Design review of a minibinder against an Odoribacteraceae RNA polymerase sigma-70 factor

Target sequence: MKSSETDITFLNKLNARDHEAFKQLFREYFQDIAYYSSKILKDTDVAEDVAQDVFIRLWEKENYFENYLALKSYLYLSARNGCLNYIKHHNIVLEHAQNLVQEETDEQTWDTIVESEIISLLSDYIRHLPGECAKIMELVMQGYNSTEISTLTGASSSTVRSQKQRGISLLKKMVSPELYTLLVLFLQQNN

Starting binder, 64 residues: MSKPLNEMTADELKQFIEDVARENGMSLFSAIYFVIELAAHDGVDPDIVIEAVQSAVEEERRRQ

Predicted starting complex, target first:
């Protein structure tokens, strides 16, 4: 699909600030970058604005890319940074985030964005789990421990633990390996 | 010589994750998520991604 990646001179032209190379890059990547941004922002119009700003900044800064991975990484990381700045600037409450804390570092804010996205990706799958398993897994994703879930639901702690293990096992069968890896990482991060 | 993401070994991908974290002020957690997203777009073998992630997480725990 990316014809620029098969052209051995394309990166050299882009590094030399050739206008046609830049136009080709925009044509090939803009929709991908806008889509990526829309997954974070949940707002297609703002996501398109973020994507446009990525390419404006690329053109305004004199970047040098040694390889296509460096170029792709720059585009997606710039979009991610643009999304972060938008979220922070507009005090947007992230879906499933418990707090938007103004004193957090940029690193902590990135982690909050990632956690919100992981919860969002998993939420539909969790709602389709068997009844009590779904309720318990929803509370797990909110960060409650087994004792807290026991108090909230009235189920015994042993029932909470068994339903949590059942939910994780069922999710492993339902989701892609990549999404399951993110679930495991999320659970490790919150323990 | 830099490789396309889908041609990297798990060790190379682990190093890329760590480089992303360091160069962008990201936690290892956020860098892993970012690289998983990028790898999905590039069609990287999921088994390679999982191996790289597990290795990066294990190394981080040994440092503590």
């Amino acid at each position: 699909m990316k014809s620029s990646e098969t052209d051995i001179t394309f990166l050299n032209k882009l590094n030399a600030r050739d206008h046609e190379a830049f136009k080709q890059l925009f044509r090939e990547y803009f929709q991908d970058i806008a889509y990526y941004s829309s997954k974070i922002l949940k707002d297609t119009d703002v996501a398109e604005d973020v994507a446009q700003d990525v390419f404006i900044r690329l053109w305004e800064k004199e970047n040098y890319f040694e390889n296509y991975l460096a170029l792709k990484s720059y585009l997606y990381l710039s979009a991610r940074n643009g999304c972060l700045n938008y979220i922070k600037h507009h005090n947007i409450v992230l879906e499933h985030a418990q707090n938007l804390v103004q004193e957090e570092t940029d690193e902590q804010t990135w982690d909050t964005i990632v956690e919100s996205e992981i919860i969002s990706l998993l939420s539909d799958y969790i709602r389709h789990l068997p009844g009590e398993c779904a309720k318990i897994m929803e509370l797990v994703m909110q960060g409650y421990n087994s004792t807290e879930i026991s108090t909230l639901t009235g189920a015994s702690s042993s029932t909470v633990r068994s339903q949590k293990q059942r939910g994780i096992s069922l999710l492993k069968k339902m989701v892609s390996p990549e999404l399951y890896t993110l679930l495991v990482l999320f659970l490790q991060q919150n323990n | 010589m830099s490789k396309p993401l889908n041609e990297m070994t798990a060790d190379e991908l682990k190093q890329f994750i760590e480089d992303v974290a360091r160069e962008n002020g990201m936690s290892l957690f956020s860098a892993i998520y970012f690289v998983i997203e990028l790898a999905a777009h590039d069609g990287v073998d999921p088994d390679i991604v999982i191996e790289a992630v597990q290795s990066a997480v294990e190394e981080e725990r040994r440092r503590q």

The site was almost entirely helical. The binder's second helix laid F29, Y33 and I36 along a largely nonpolar surface that included target V114, I118, L182 and L185, while F34 met target Y76 and L77. Just before that helix, binder S27 sat by target E107 and D111, and the third helix reached target P177 and T181. All structures and effects described here were computed, and none was measured. Each variant was made from the best design so far, called the reference, and compared with it.

With Y33I and F34Y in place, the binder was predicted to bind far worse. Y33 had packed against target V114, E117, I118 and L182, and F34 against Y76 and L77. Isoleucine lacks the reach of an aromatic ring, and tyrosine adds a hydroxyl that needs a partner. Either could have hurt, but the variant had no reliable pose to distinguish them.

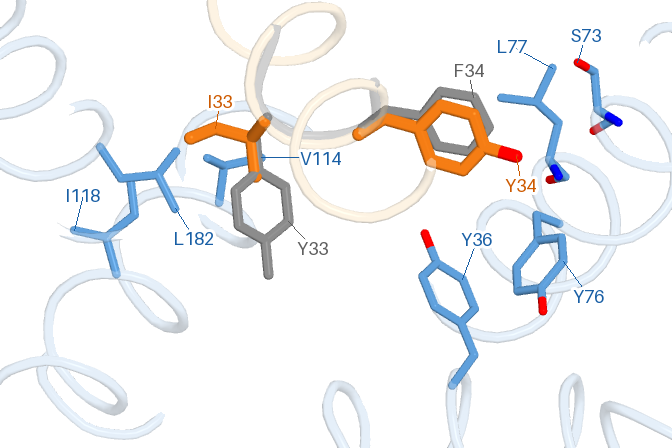
Y33I and F34Y laid onto the reference pose near target Y76, L77, V114, I118 and L182, with old side chains gray, new ones orange and target residues blue. Only one of the repeated predictions is pictured each time, with dashes for its possible hydrogen bonds; the description keeps to bonds found in a majority of the models.

Judged against the reference, the variant with F29G and P46R had a much looser predicted hold. F29 had spanned target D111, V114, E115, I118, L185 and Q189, and P46 had rested on P177. No convincing complex emerged. Glycine removes the whole ring and tends to destabilize helices, which makes it a natural suspect, though the bulky, charged arginine may have contributed.

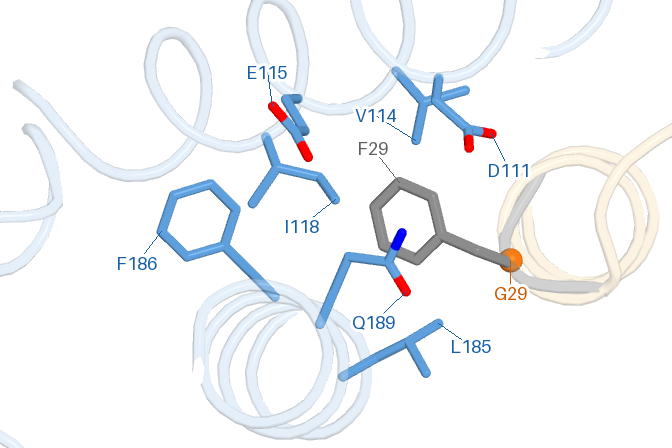
F29G laid onto the reference pose beside target V114, E115, I118 and L185.

Under F29L alone, the modelled interaction was essentially unaffected. Leucine kept the packing on target V114, E115 and L185 but gave up D111, I118 and Q189, while binder I50 picked up P177. An aromatic ring therefore seemed dispensable here, provided a suitably shaped hydrophobic group remained. The reference kept F29.

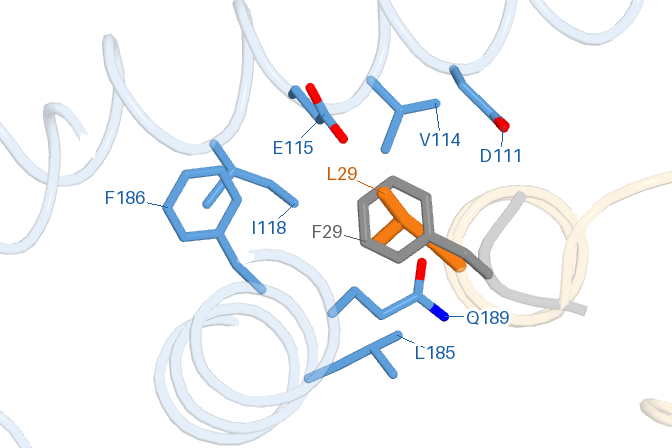
F29L among target D111, V114, E115, I118, L185 and Q189.

S27N probably made a far worse binder, according to the prediction. The serine had hydrogen-bonded to target D111 and packed against E107, with a backbone hydrogen bond to E107 as well. Asparagine can also donate hydrogen bonds, but its larger amide may not suit the same short spacing. Its own placement remained uncertain.

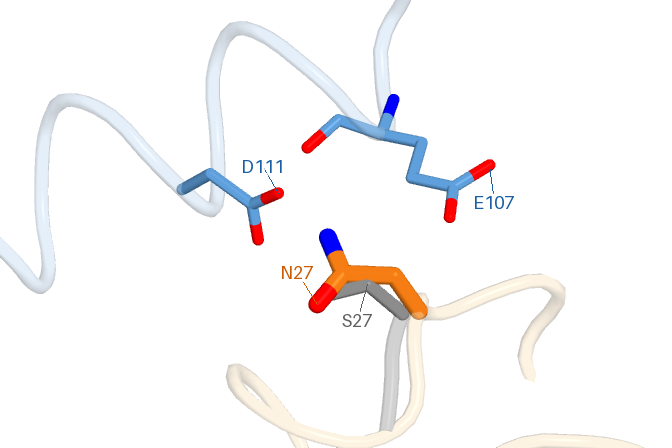
S27N laid onto the reference pose next to target E107 and D111.

In the variant with L5G and S30Q, the computed hold was weaker, and the pose could not be trusted. L5, in the binder's opening loop, had touched target L69. S30, on the second helix, had sat against W110 and hydrogen-bonded to D111. Lost packing at the first position or crowding at the second could explain the result.

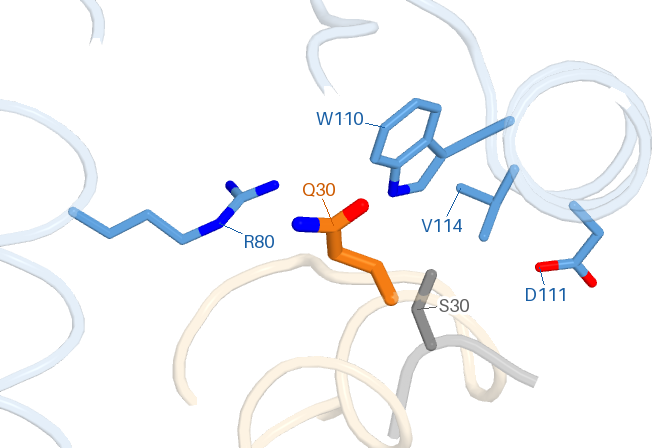
S30Q with target R80, W110, D111 and V114.

With S30I alone, the binder was expected to bind far worse. Isoleucine cannot make the serine's hydrogen bond to target D111, and it places a bulky branch close to the backbone, where the helix approached W110. Without a dependable pose, the missing bond and the added bulk both remained candidate causes.

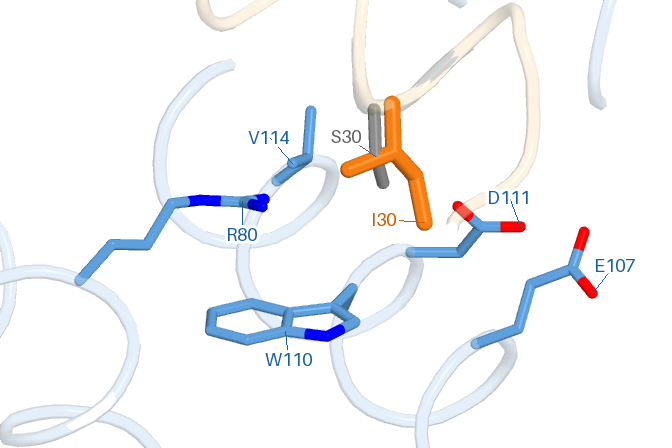
S30I laid onto the reference pose near target W110, D111 and V114.

Compared with the reference, the pairing of L5K and F29V had a looser modelled grip, with no well-defined pose. Lysine put a charge where leucine had met target L69. Valine is hydrophobic, but it is shorter than the leucine tolerated at position 29 and less suited to a helix, so it may have underfilled the patch around target V114 and L185. The two effects could not be separated.

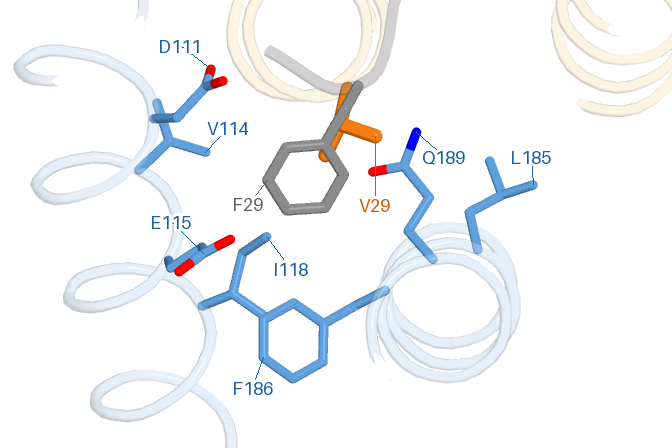
F29V facing target V114, E115, I118 and L185.

Under M26E, the predicted interaction was strongly disfavoured. M26, in the loop before the second helix, had packed on target R80. A salt bridge to that arginine might look attractive, but the target's acidic D106 and E107 were also nearby. Repulsion or the loss of methionine's nonpolar bulk may have outweighed it, although no settled pose was available to confirm this.

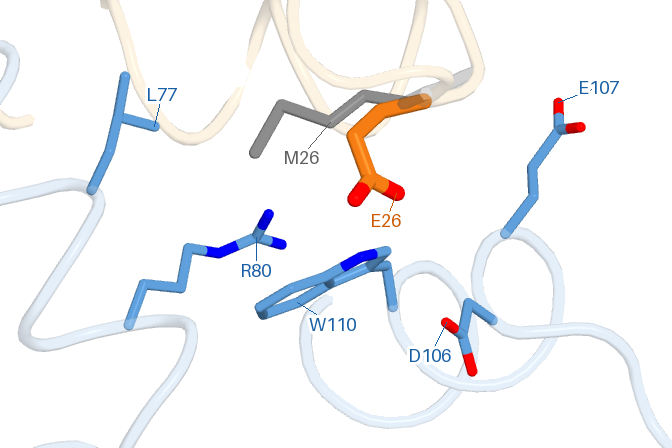
M26E laid onto the reference pose near target L77, R80, D106, E107 and W110.

F29Y was likely a worse binder in the prediction. It added only a hydroxyl to the ring lying against target V114, I118 and L185, yet the binder could no longer be placed with confidence. Since leucine had been tolerated, the likely problem was extra length or a polar tip in a patch that suited plain hydrocarbon.

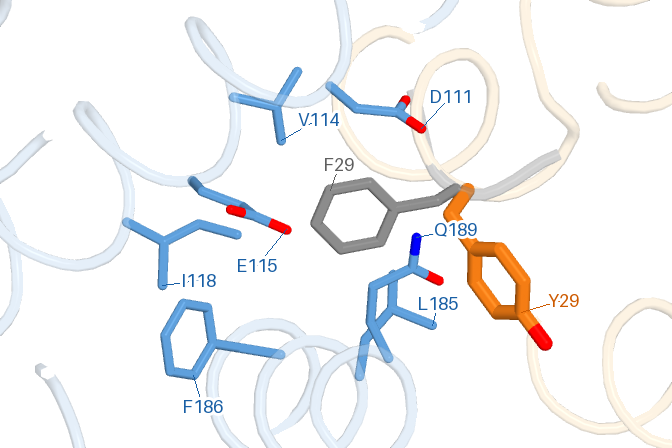
F29Y laid onto the reference pose beside target V114, I118, L185 and F186.

In the S30A variant, the predicted hold was much stronger. Alanine gave up the hydrogen bond to target D111, kept the packing on W110 and added V114. The pose shifted: the backbones of binder N24 and G25 hydrogen-bonded to target W110 and E107, respectively, and M26 reached L69. Meanwhile, binder L5 and F16 left target L69, and N24 left L77. The serine's hydrogen bond was thus expendable, which pointed to bulk as the trouble with isoleucine and perhaps glutamine. A small, nonpolar, helix-favouring residue apparently fitted best, and S30A became the reference.

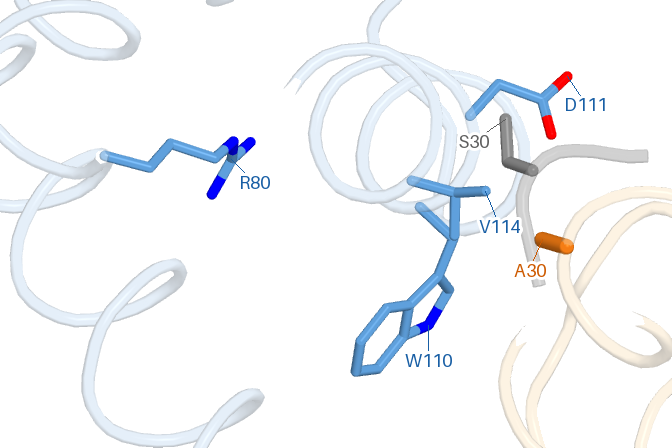
S30A with target R80, W110, D111 and V114.

With F34L and P46V added, the binder was predicted to bind worse. In the shifted pose, F34 had touched target L69, K72, W110 and V114, of which leucine retained only L69. Valine at 46 kept the proline's contact with E178 and added P177. The lost packing suggested that the ring at 34 mattered, though neither change was tested alone.

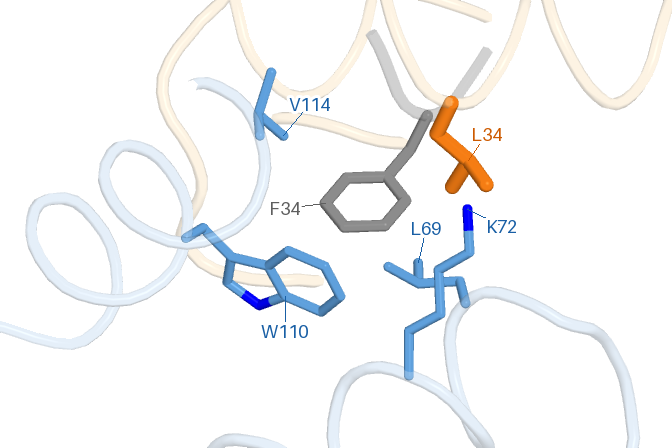
F34L among target L69, K72, W110 and V114.

Set against the reference, L38M left the computed hold neither firmer nor looser. L38, on the second helix, had no consistent target contact in this pose, whereas the longer, more flexible methionine reached L69. That additional touch evidently counted for little, and the change was not kept.

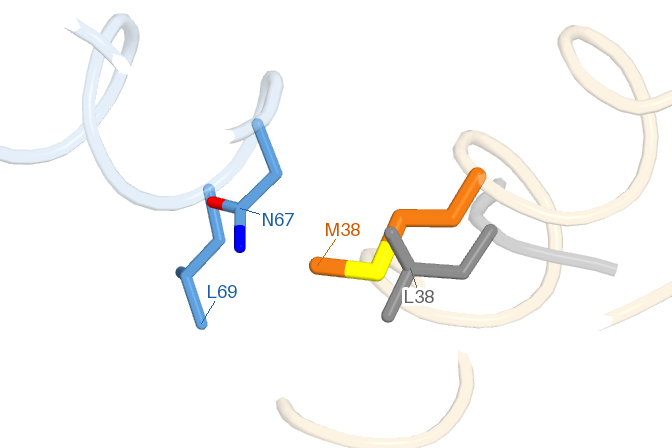
L38M near target N67 and L69.

Under P46S and V49T together, the modelled interaction was favoured. Both lay on the third helix. Serine replaced the proline's packing on target E178 with a hydrogen bond, a natural role for a hydroxyl beside a carboxylate. T49, like the valine before it, only grazed E178. The pose moved again, restoring binder L5 and F16 to target L69 and N24 to L77, while the N24 and G25 backbone bonds and the contact of M26 with L69 disappeared. The new hydrogen bond was a plausible cause, but the gain belonged to the pair, and both changes joined S30A in the reference.

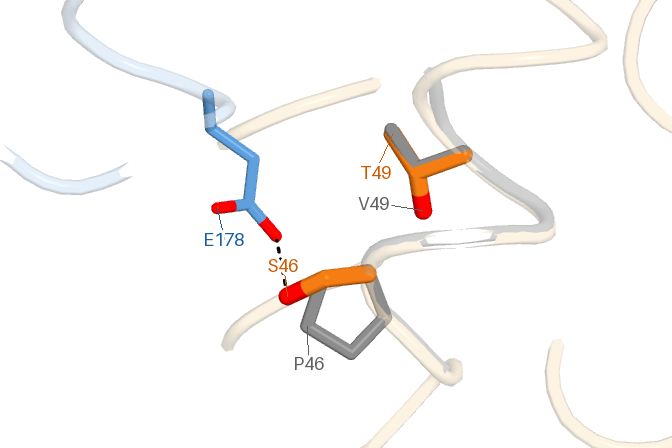
P46S and V49T beside target E178, with the old binder laid onto the new pose.

L5Y was probably a worse binder, as modelled. Tyrosine still packed on target L69, and binder F16 gained S73. Farther away, however, binder A30 lost W110 and E37 lost its hydrogen bond to Y36. The larger ring may have nudged the second helix out of its best fit, so L5 stayed.

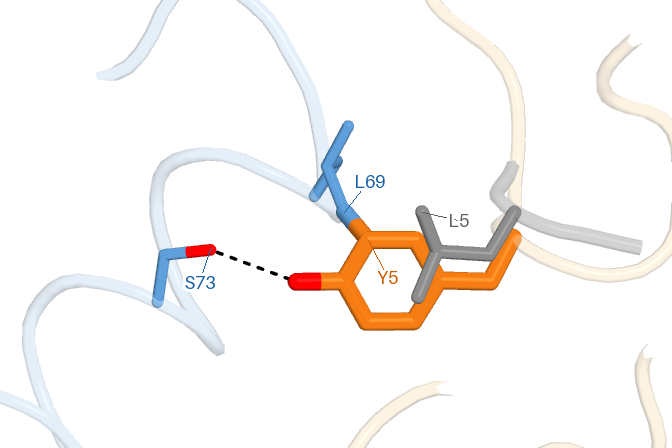
L5Y next to target L69 and S73.

In the S27A variant, the expected hold was much weaker. Removing the hydroxyl eliminated the hydrogen bond to target D111, which alanine scarcely reached, and the packing on E107 went too. Binder F29 gained target L182 but lost E115, while I32 lost L185 and Y33 lost I118. Together with S27N, this suggested that a short hydroxyl here positioned the helix that followed. The same serine-to-alanine change thus had opposite effects at positions 27 and 30.

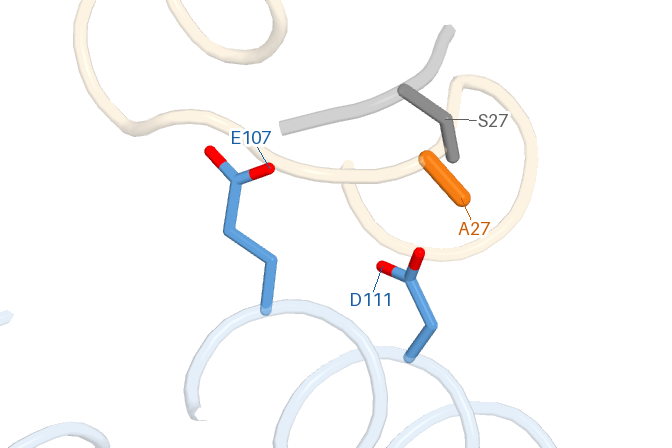
S27A with target E107 and D111.

The best design carried S30A, P46S and V49T. It was predicted to bind far better than the start, with a confidently modelled interface.

Final sequence: MSKPLNEMTADELKQFIEDVARENGMSLFAAIYFVIELAAHDGVDSDITIEAVQSAVEEERRRQ

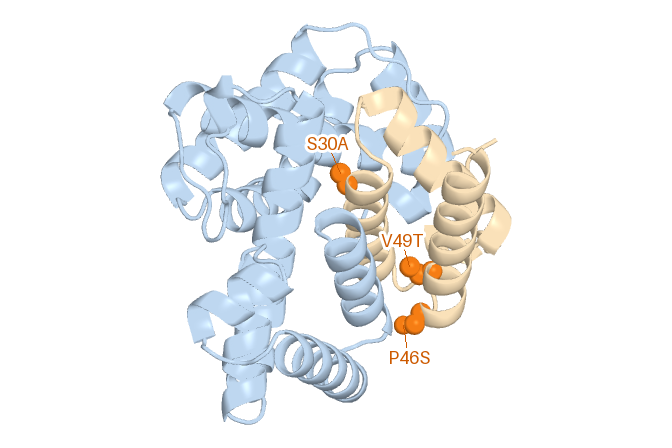
The whole final complex, with the target pale blue, the binder pale orange and the side chains that differ from the start as orange spheres.

Overall, the predictions favoured a hydrophobic face on the binder's second helix, anchored by a few well-placed polar groups. The clearest preferences were serine at 27 for target D111, alanine at 30 against W110, and phenylalanine or leucine at 29 against V114 and L185. They also supported keeping M26 and L5, which finally packed on target W110 and L69, respectively. Y33, against target V114, E117, I118 and L182, and F34, against Y76, L77 and R80, looked worth preserving, though both were changed only in pairs. Serine at 46, facing target E178, was favoured together with threonine at 49. The changes to avoid were bulk at 30, glutamate at 26, asparagine or alanine at 27, and tyrosine at 5 or 29, and probably also a small side chain at 29.